# Minibinder variants against mitochondrial ribosomal protein L33

A phenylalanine on one of the target's strands sat at the middle of the binding site, with several of the binder's nonpolar side chains gathered around it. The target was mitochondrial 39S ribosomal protein L33 from Platyhelminthes, possibly a single domain of it, and the binder was an 80-residue minibinder. All structures and binding outcomes described here were computed, not measured.

Target sequence: MSSPASSRGLVKIVLVLMESLSGSGHCIHGFRCKTQTTPKEVIAFDPLIQQNVIYREKKKIKTLHKTH

Starting binder sequence: LRIYYRLYVDDPDNPDAYLLGRELSFDPDDGTHRLLVFFPNEENPVPIVAYMLKSDMERLQAQGELRRTPPVRPYFGDNQ

Structure prediction before any mutation:
């Protein structure tokens, strides 16, 4: 019987919605590794205030496709 | 010629789910990659822009998990 981790060595990522910490309310999509246990933070451009700011994970996105 | 990364995602609805990603830009001052990302199995995939830290991309690369897809065909409908 092989190892139960059939995807061993295959790092999976989580797609997340991230919110600007500037307080503007702008959100972006981001990635984090599944095994990361700390809050994910990235620096990205916030077009509402025209500055690069820190974004923090707000929620995990389970589906990306949209037929709307 | 376009080369896409396979980005395997943890999706409880699709345990083998992956996305195709293509780097749009890298900001060395902020240490972030901006990627154009698609679900390859969607009927009408809508691409998104998503951000990945340099440290996360390097982690994937160091573990051999960031694999480039050969340019076999454009999968996405609006892709020329």
């Amino acid at each position: 019987m092989s190892s139960p981790a059939s995807s061993r060595g295959l790092v999976k990522i989580v797609l997340v919605l991230m919110e600007s910490l500037s307080g503007s309310g702008h959100c972006i999509h981001g990635f984090r590794c599944k095994t990361q246990t700390t809050p994910k933070e990235v620096i990205a451009f916030d077009p509402l205030i025209q500055q690069n700011v820190i974004y923090r994970e707000k929620k995990k996105i389970k589906t990306l496709h949209k037929t709307h | 010629l376009r080369i896409y990364y396979r980005l395997y995602v943890d999706d409880p609805d699709n345990p083998d789910a992956y996305l195709l990603g293509r780097e749009l830009s890298f900001d060395p001052d902020d240490g972030t990659h901006r990627l154009l990302v698609f679900f390859p199995n969607e009927e009408n995939p809508v691409p998104i822009v998503a951000y990945m830290l340099k440290s996360d991309m390097e982690r994937l690369q160091a573990q051999g998990e960031l694999r480039r897809t050969p340019p076999v065909r454009p999968y996405f409908g609006d892709n020329q």

In the starting model, binder L7, L19, V37, A50 and M52 surrounded that phenylalanine, target F31. Binder Y8 and D10 made backbone hydrogen bonds to target I13, as binder Y51 did to target H29 and F31. Every swap was made in the binder and compared with the current lead, initially the starting design.

## Trial 1. Position 65

Swapping E to A at position 65 ranked higher and became the current lead. The loop glutamate had rested against target G9, L10 and V11, hydrogen bonding to the backbone of the last two. Alanine gave up those bonds and lay against target V11 and I13. A small nonpolar group may have suited this hydrophobic patch better than a charge.

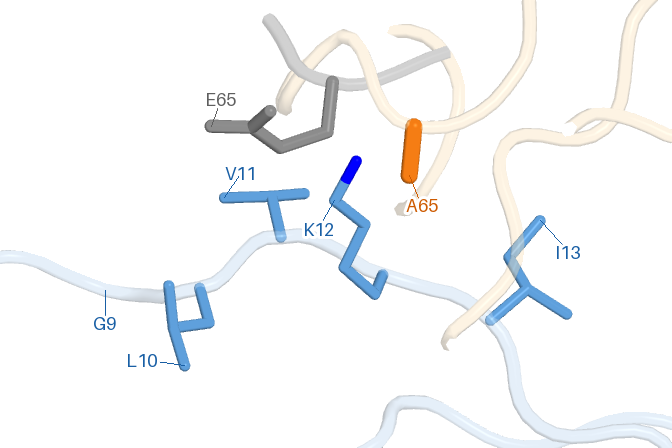
E to A at position 65, with the old side chain gray, the new one orange, and target G9 through I13 blue. Throughout, dashed lines are the polar contacts of just the one model drawn; a bond that most other predictions lack is treated as absent in the text.

## Trial 2. Position 50

With A to Q at position 50, the design ranked lower. Alanine, on the fourth strand, had fitted against target H29 and F31, whereas glutamine kept only F31. The binder shifted, and its V37 came away from target F31, suggesting too little room for the longer side chain.

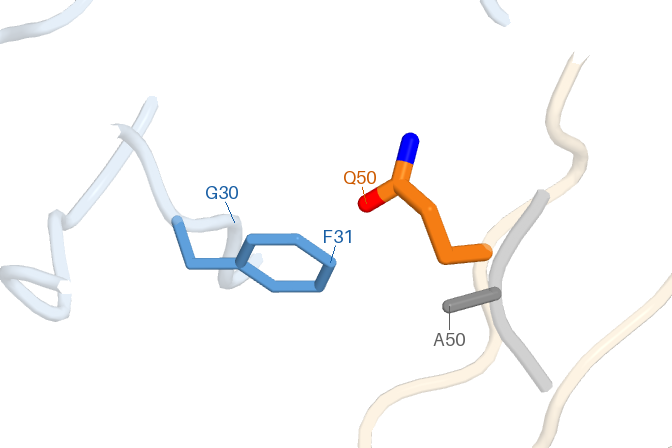
A to Q at position 50 beside target G30 and F31, with the old binder laid onto the new pose.

## Trial 3. Position 60

The variant with L to F at position 60 was predicted to bind more tightly, and the swap was kept. In the current lead, this first-helix leucine had reached only target I13. Phenylalanine added target R32 and C33. Its broad ring probably covered more surface, outweighing the contacts lost by binder V37 and Y51.

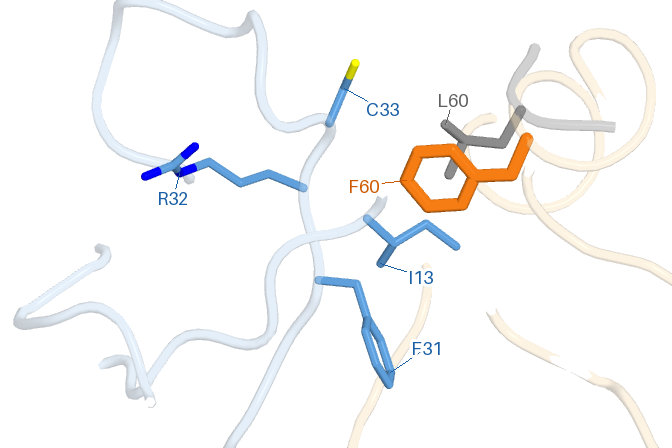
L to F at position 60, with target I13, F31, R32 and C33.

## Trial 4. Position 41

Changing N to D at position 41 ranked far worse. The loop asparagine had only grazed target H65, and aspartate merely brushed target H65 and K66. The pose moved, parting binder V9 from target I13 and binder F39 from target L15 while other contacts formed. The faint local contacts did not explain so large a drop.

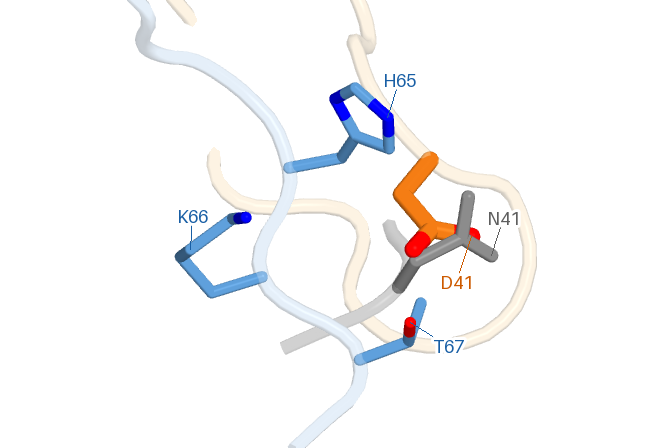
N to D at position 41, near target H65, K66 and T67.

## Trial 5. Position 17

The swap of A to G at position 17 left the ranking about the same and was not kept. This loop alanine had scarcely reached target L64, and glycine had no lasting target contact. The methyl group apparently contributed little.

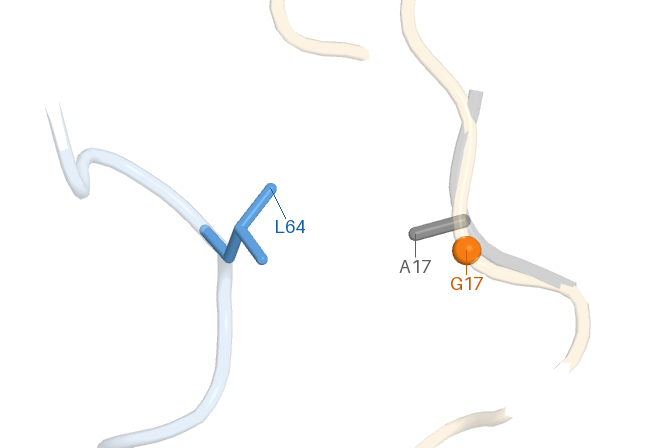
A to G at position 17, with target L64.

## Trial 6. Position 56

With D to Y at position 56, the binder was predicted to bind more weakly. The aspartate on the first helix had formed a salt bridge with target K40. Tyrosine instead leaned on target F31 and R32 and hydrogen bonded to target Q36. These new contacts seemingly failed to repay the loss of the charge pair.

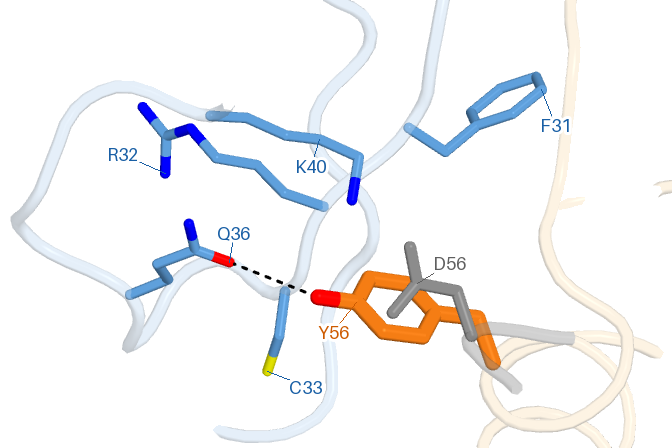
D to Y at position 56, among target F31, R32, Q36 and K40.

## Trial 7. Position 30

Swapping D to T at position 30 ranked better and was carried forward. The loop aspartate had hovered at the edge of target I43 and N52, whereas threonine settled against I43. Its methyl group and lack of charge plausibly made it a better neighbor for isoleucine. Elsewhere, binder V37 regained target F31, and binder F39 and I48 met target L64.

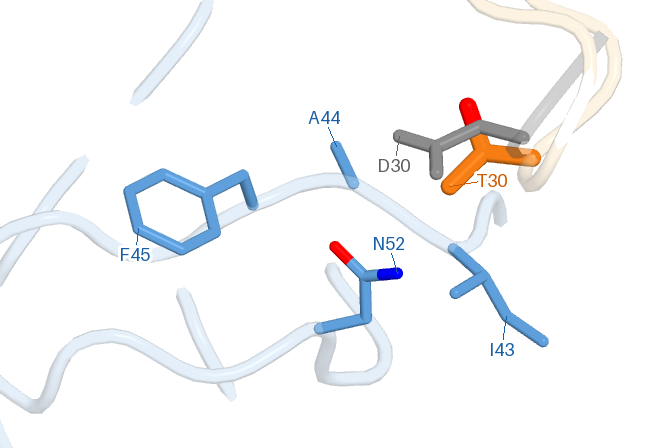
D to T at position 30, with target I43, A44, F45 and N52.

## Trial 8. Position 50

The design carrying A to L at position 50 ranked far lower. Leucine retained alanine's contacts with target H29 and F31 and added target L15, but binder V37 lost target F31, as it had with glutamine. Extra bulk here probably crowded the interface even when it was hydrophobic.

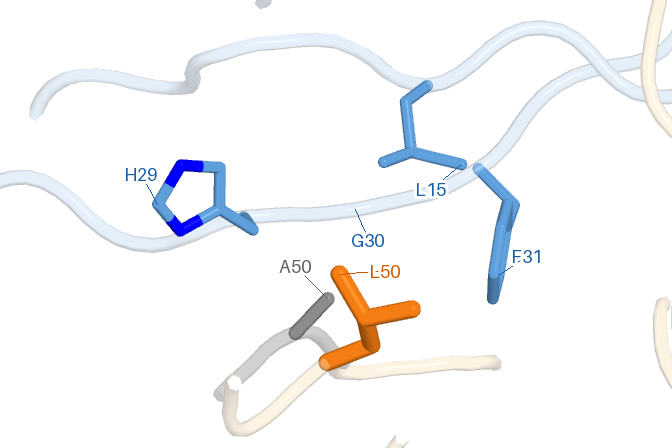
A to L at position 50, with target L15, H29, G30 and F31.

## Trial 9. Positions 38 and 39

Together, F to V at position 38 and F to D at position 39 ranked higher, and both entered the current lead. Position 38, on the third strand, only skimmed target L64 before and after. In the adjoining loop, F39 had lain against target T63 and L64, and aspartate kept L64. Binder D10 also gained a salt bridge with target K60. Added negative charge may have suited this lysine-rich target, but neither swap was tested alone, so neither could be credited.

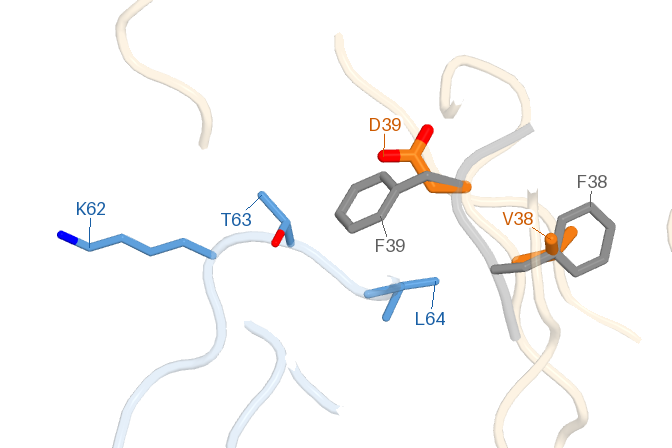
F to V at position 38 and F to D at position 39, with target K62, T63 and L64.

## Trial 10. Position 15

Changing P to E at position 15 made little difference to predicted binding, so proline stayed. Both loop residues made a backbone hydrogen bond to target K12. A contact that did not rely on the binder's side chain could account for the tolerance.

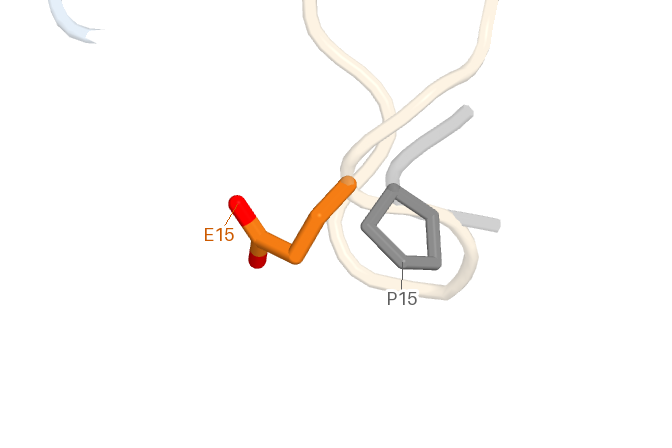
P to E at position 15, with no target residue close enough to be drawn.

## Trial 11. Position 60

The swap of F to R at position 60 ranked worse. Phenylalanine had by then spanned target V11, I13, R32 and C33. Arginine held only I13, and binder A65 lost target V11. A flexible, positive side chain was probably a poor substitute for a ring on a largely nonpolar patch that already included an arginine.

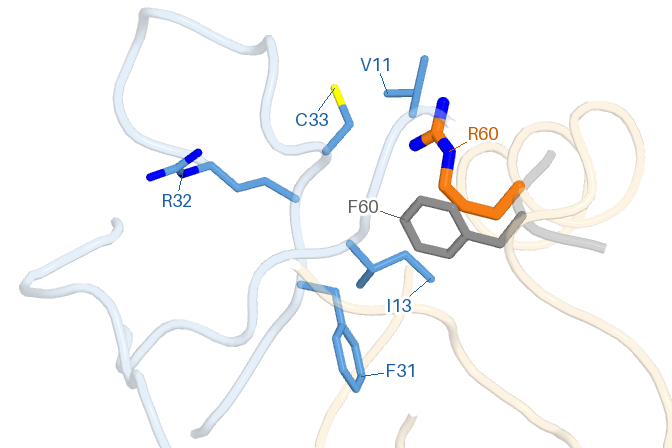
F to R at position 60, with target V11, I13, R32 and C33.

## Trial 12. Position 19

With L to F at position 19, the design ranked about level with the current lead and was set aside. On the second strand, phenylalanine turned leucine's glancing contact with target L64 into real packing. Binder T30 and E42 also gained contacts, but binder V9 lost target I13, and the changes may have offset one another.

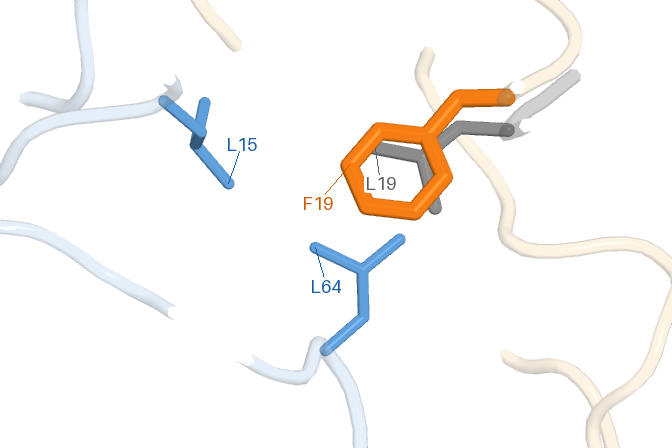
L to F at position 19, beside target L15 and L64.

## Trial 13. Position 56

The variant with D to I at position 56 was predicted to bind far more weakly. Isoleucine could not replace aspartate's salt bridge to target K40, and the variant could not be placed reliably on the target, so its contacts were unknown. Taken with the tyrosine result, this suggested that the negative charge mattered.

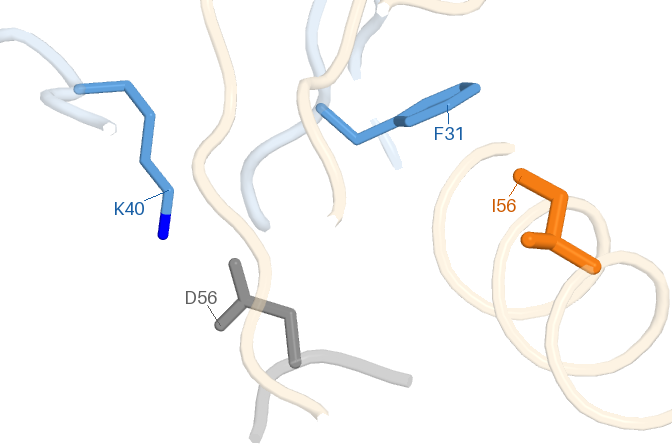
D to I at position 56 near target F31 and K40, with the variant laid onto the earlier design's pose.

## Trial 14. Position 32

Swapping T to N at position 32 hardly moved the ranking, and threonine was retained. This third-strand residue had made only slight contact with target I43. Asparagine hydrogen bonded to that residue's backbone, perhaps gaining no more than it gave up in bonds to water.

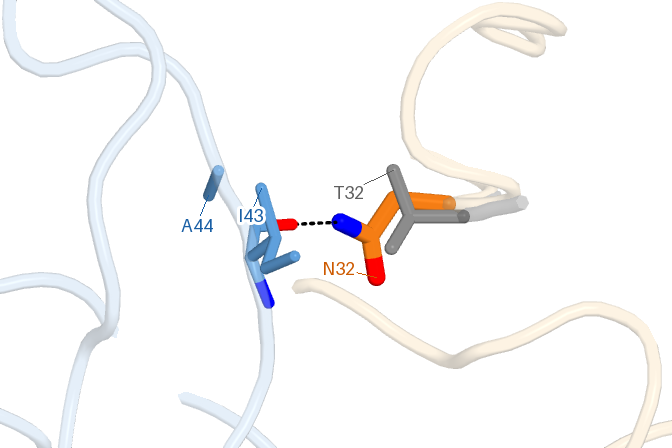
T to N at position 32, with target I43 and A44.

## Trial 15. Position 50

The swap of A to E at position 50 ranked lower. Glutamate still touched target H29 and F31 and added a hydrogen bond to H29, but the binder moved. Binder L7 left target F31, binder T30 left target I43, and the salt bridge from binder D10 to target K60 broke. Once again, a larger residue seemed to fit only at a cost elsewhere.

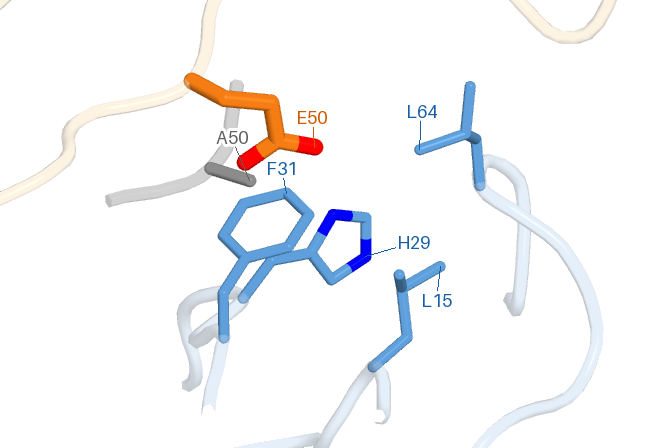
A to E at position 50, with target L15, H29, F31 and L64.

## Trial 16. Position 50

After A to G at position 50, predicted binding was essentially unchanged, and alanine stayed. Glycine made only marginal contact with target H29 and F31, while binder L35 reached target F31 and binder I48 reached target L15. Small size evidently counted for more here than alanine's own packing.

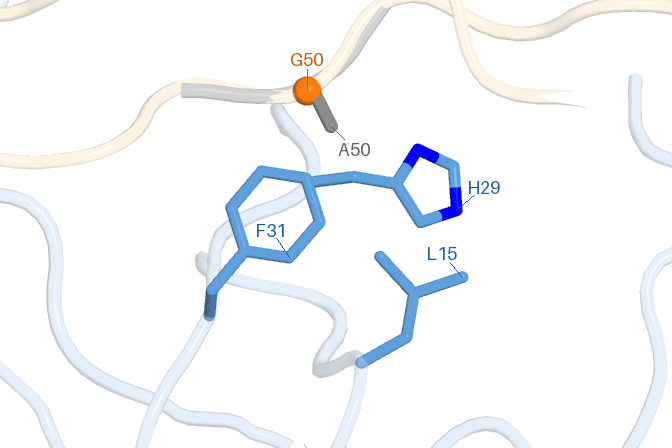
A to G at position 50, with target L15, H29 and F31.

## Trial 17. Position 53

Changing L to F at position 53 ranked far worse. Both side chains rested on target V42 from the fourth strand, but with phenylalanine, binder V37 lost target F31 and binder Y51 lost target A44. The ring may have disturbed the strand's fit, though these losses hardly explained the size of the drop.

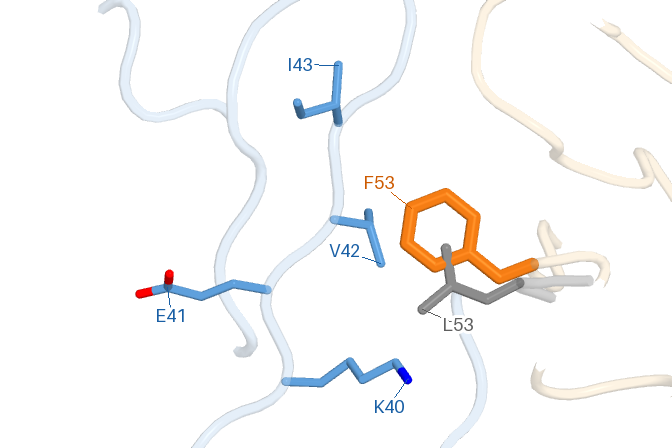
L to F at position 53, with target K40, E41, V42 and I43.

## Trial 18. Position 8

The design with Y to E at position 8 ranked much like the current lead and was not adopted. This first-strand position kept its backbone hydrogen bond to target I13. Strand pairing uses main-chain atoms, which probably allowed such different side chains to serve equally.

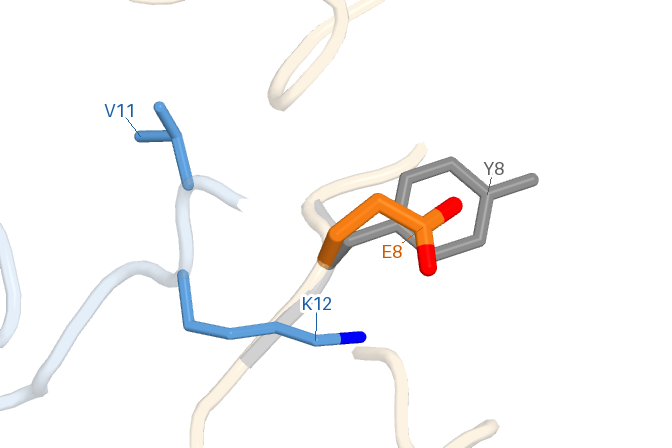
Y to E at position 8, beside target V11 and K12.

## Trial 19. Position 30

With T to D at position 30, the design ranked lower, so threonine remained. Packing against target I43 gave way to fleeting contact with target I43, A44 and N52, and binder D10 lost its salt bridge to target K60. This reversal of trial 7 supported a preference for threonine beside the target's isoleucine.

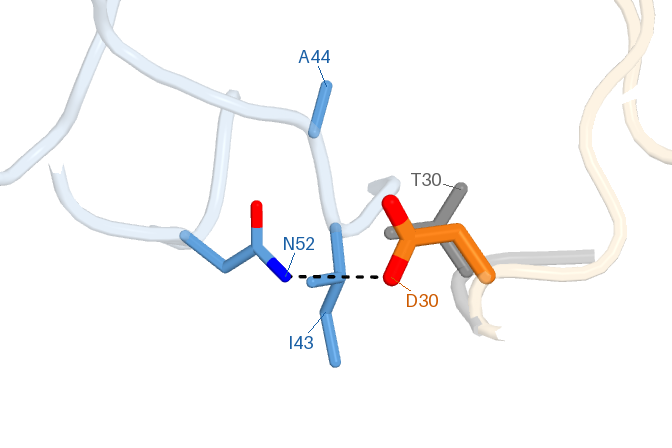
T to D at position 30, with target I43, A44 and N52.

## The final design

The best design was the one from trial 9, which ranked far higher than the start and had a confidently predicted interface. It carried D to T at position 30, F to V at position 38, F to D at position 39, L to F at position 60 and E to A at position 65.

Final binder sequence: LRIYYRLYVDDPDNPDAYLLGRELSFDPDTGTHRLLVVDPNEENPVPIVAYMLKSDMERFQAQGALRRTPPVRPYFGDNQ

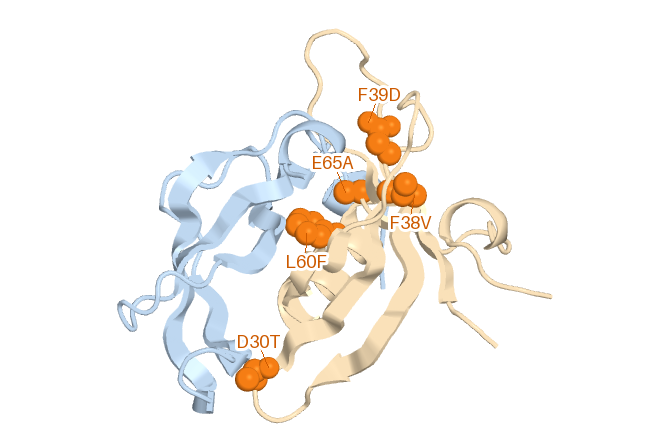
The whole final complex, with the target pale blue, the binder pale orange, and side chains that differ from the start as orange spheres.

## What the target wanted

The predictions favored a binder that paired its backbone with target I13 and H29 through positions 8, 10 and 51, and surrounded target F31 with nonpolar residues at positions 7, 37, 50 and 52. Binder position 50 needed to be small, with alanine or glycine ranking above glutamine, glutamate and especially leucine.

Around that core, the favored binder residues were phenylalanine at 60 and alanine at 65 against target V11 and I13, aspartate at 56 opposite target K40, leucine at 53 on target V42, and threonine at 30 on target I43. Valine at 38 and aspartate at 39 were supported only as a pair. The swaps tried at binder positions 8, 15, 17, 19 and 32 made little difference.

The predictions argued against enlarging binder positions 50 or 53, giving up the salt bridge at 56, or placing arginine at 60 or aspartate at 30 or 41.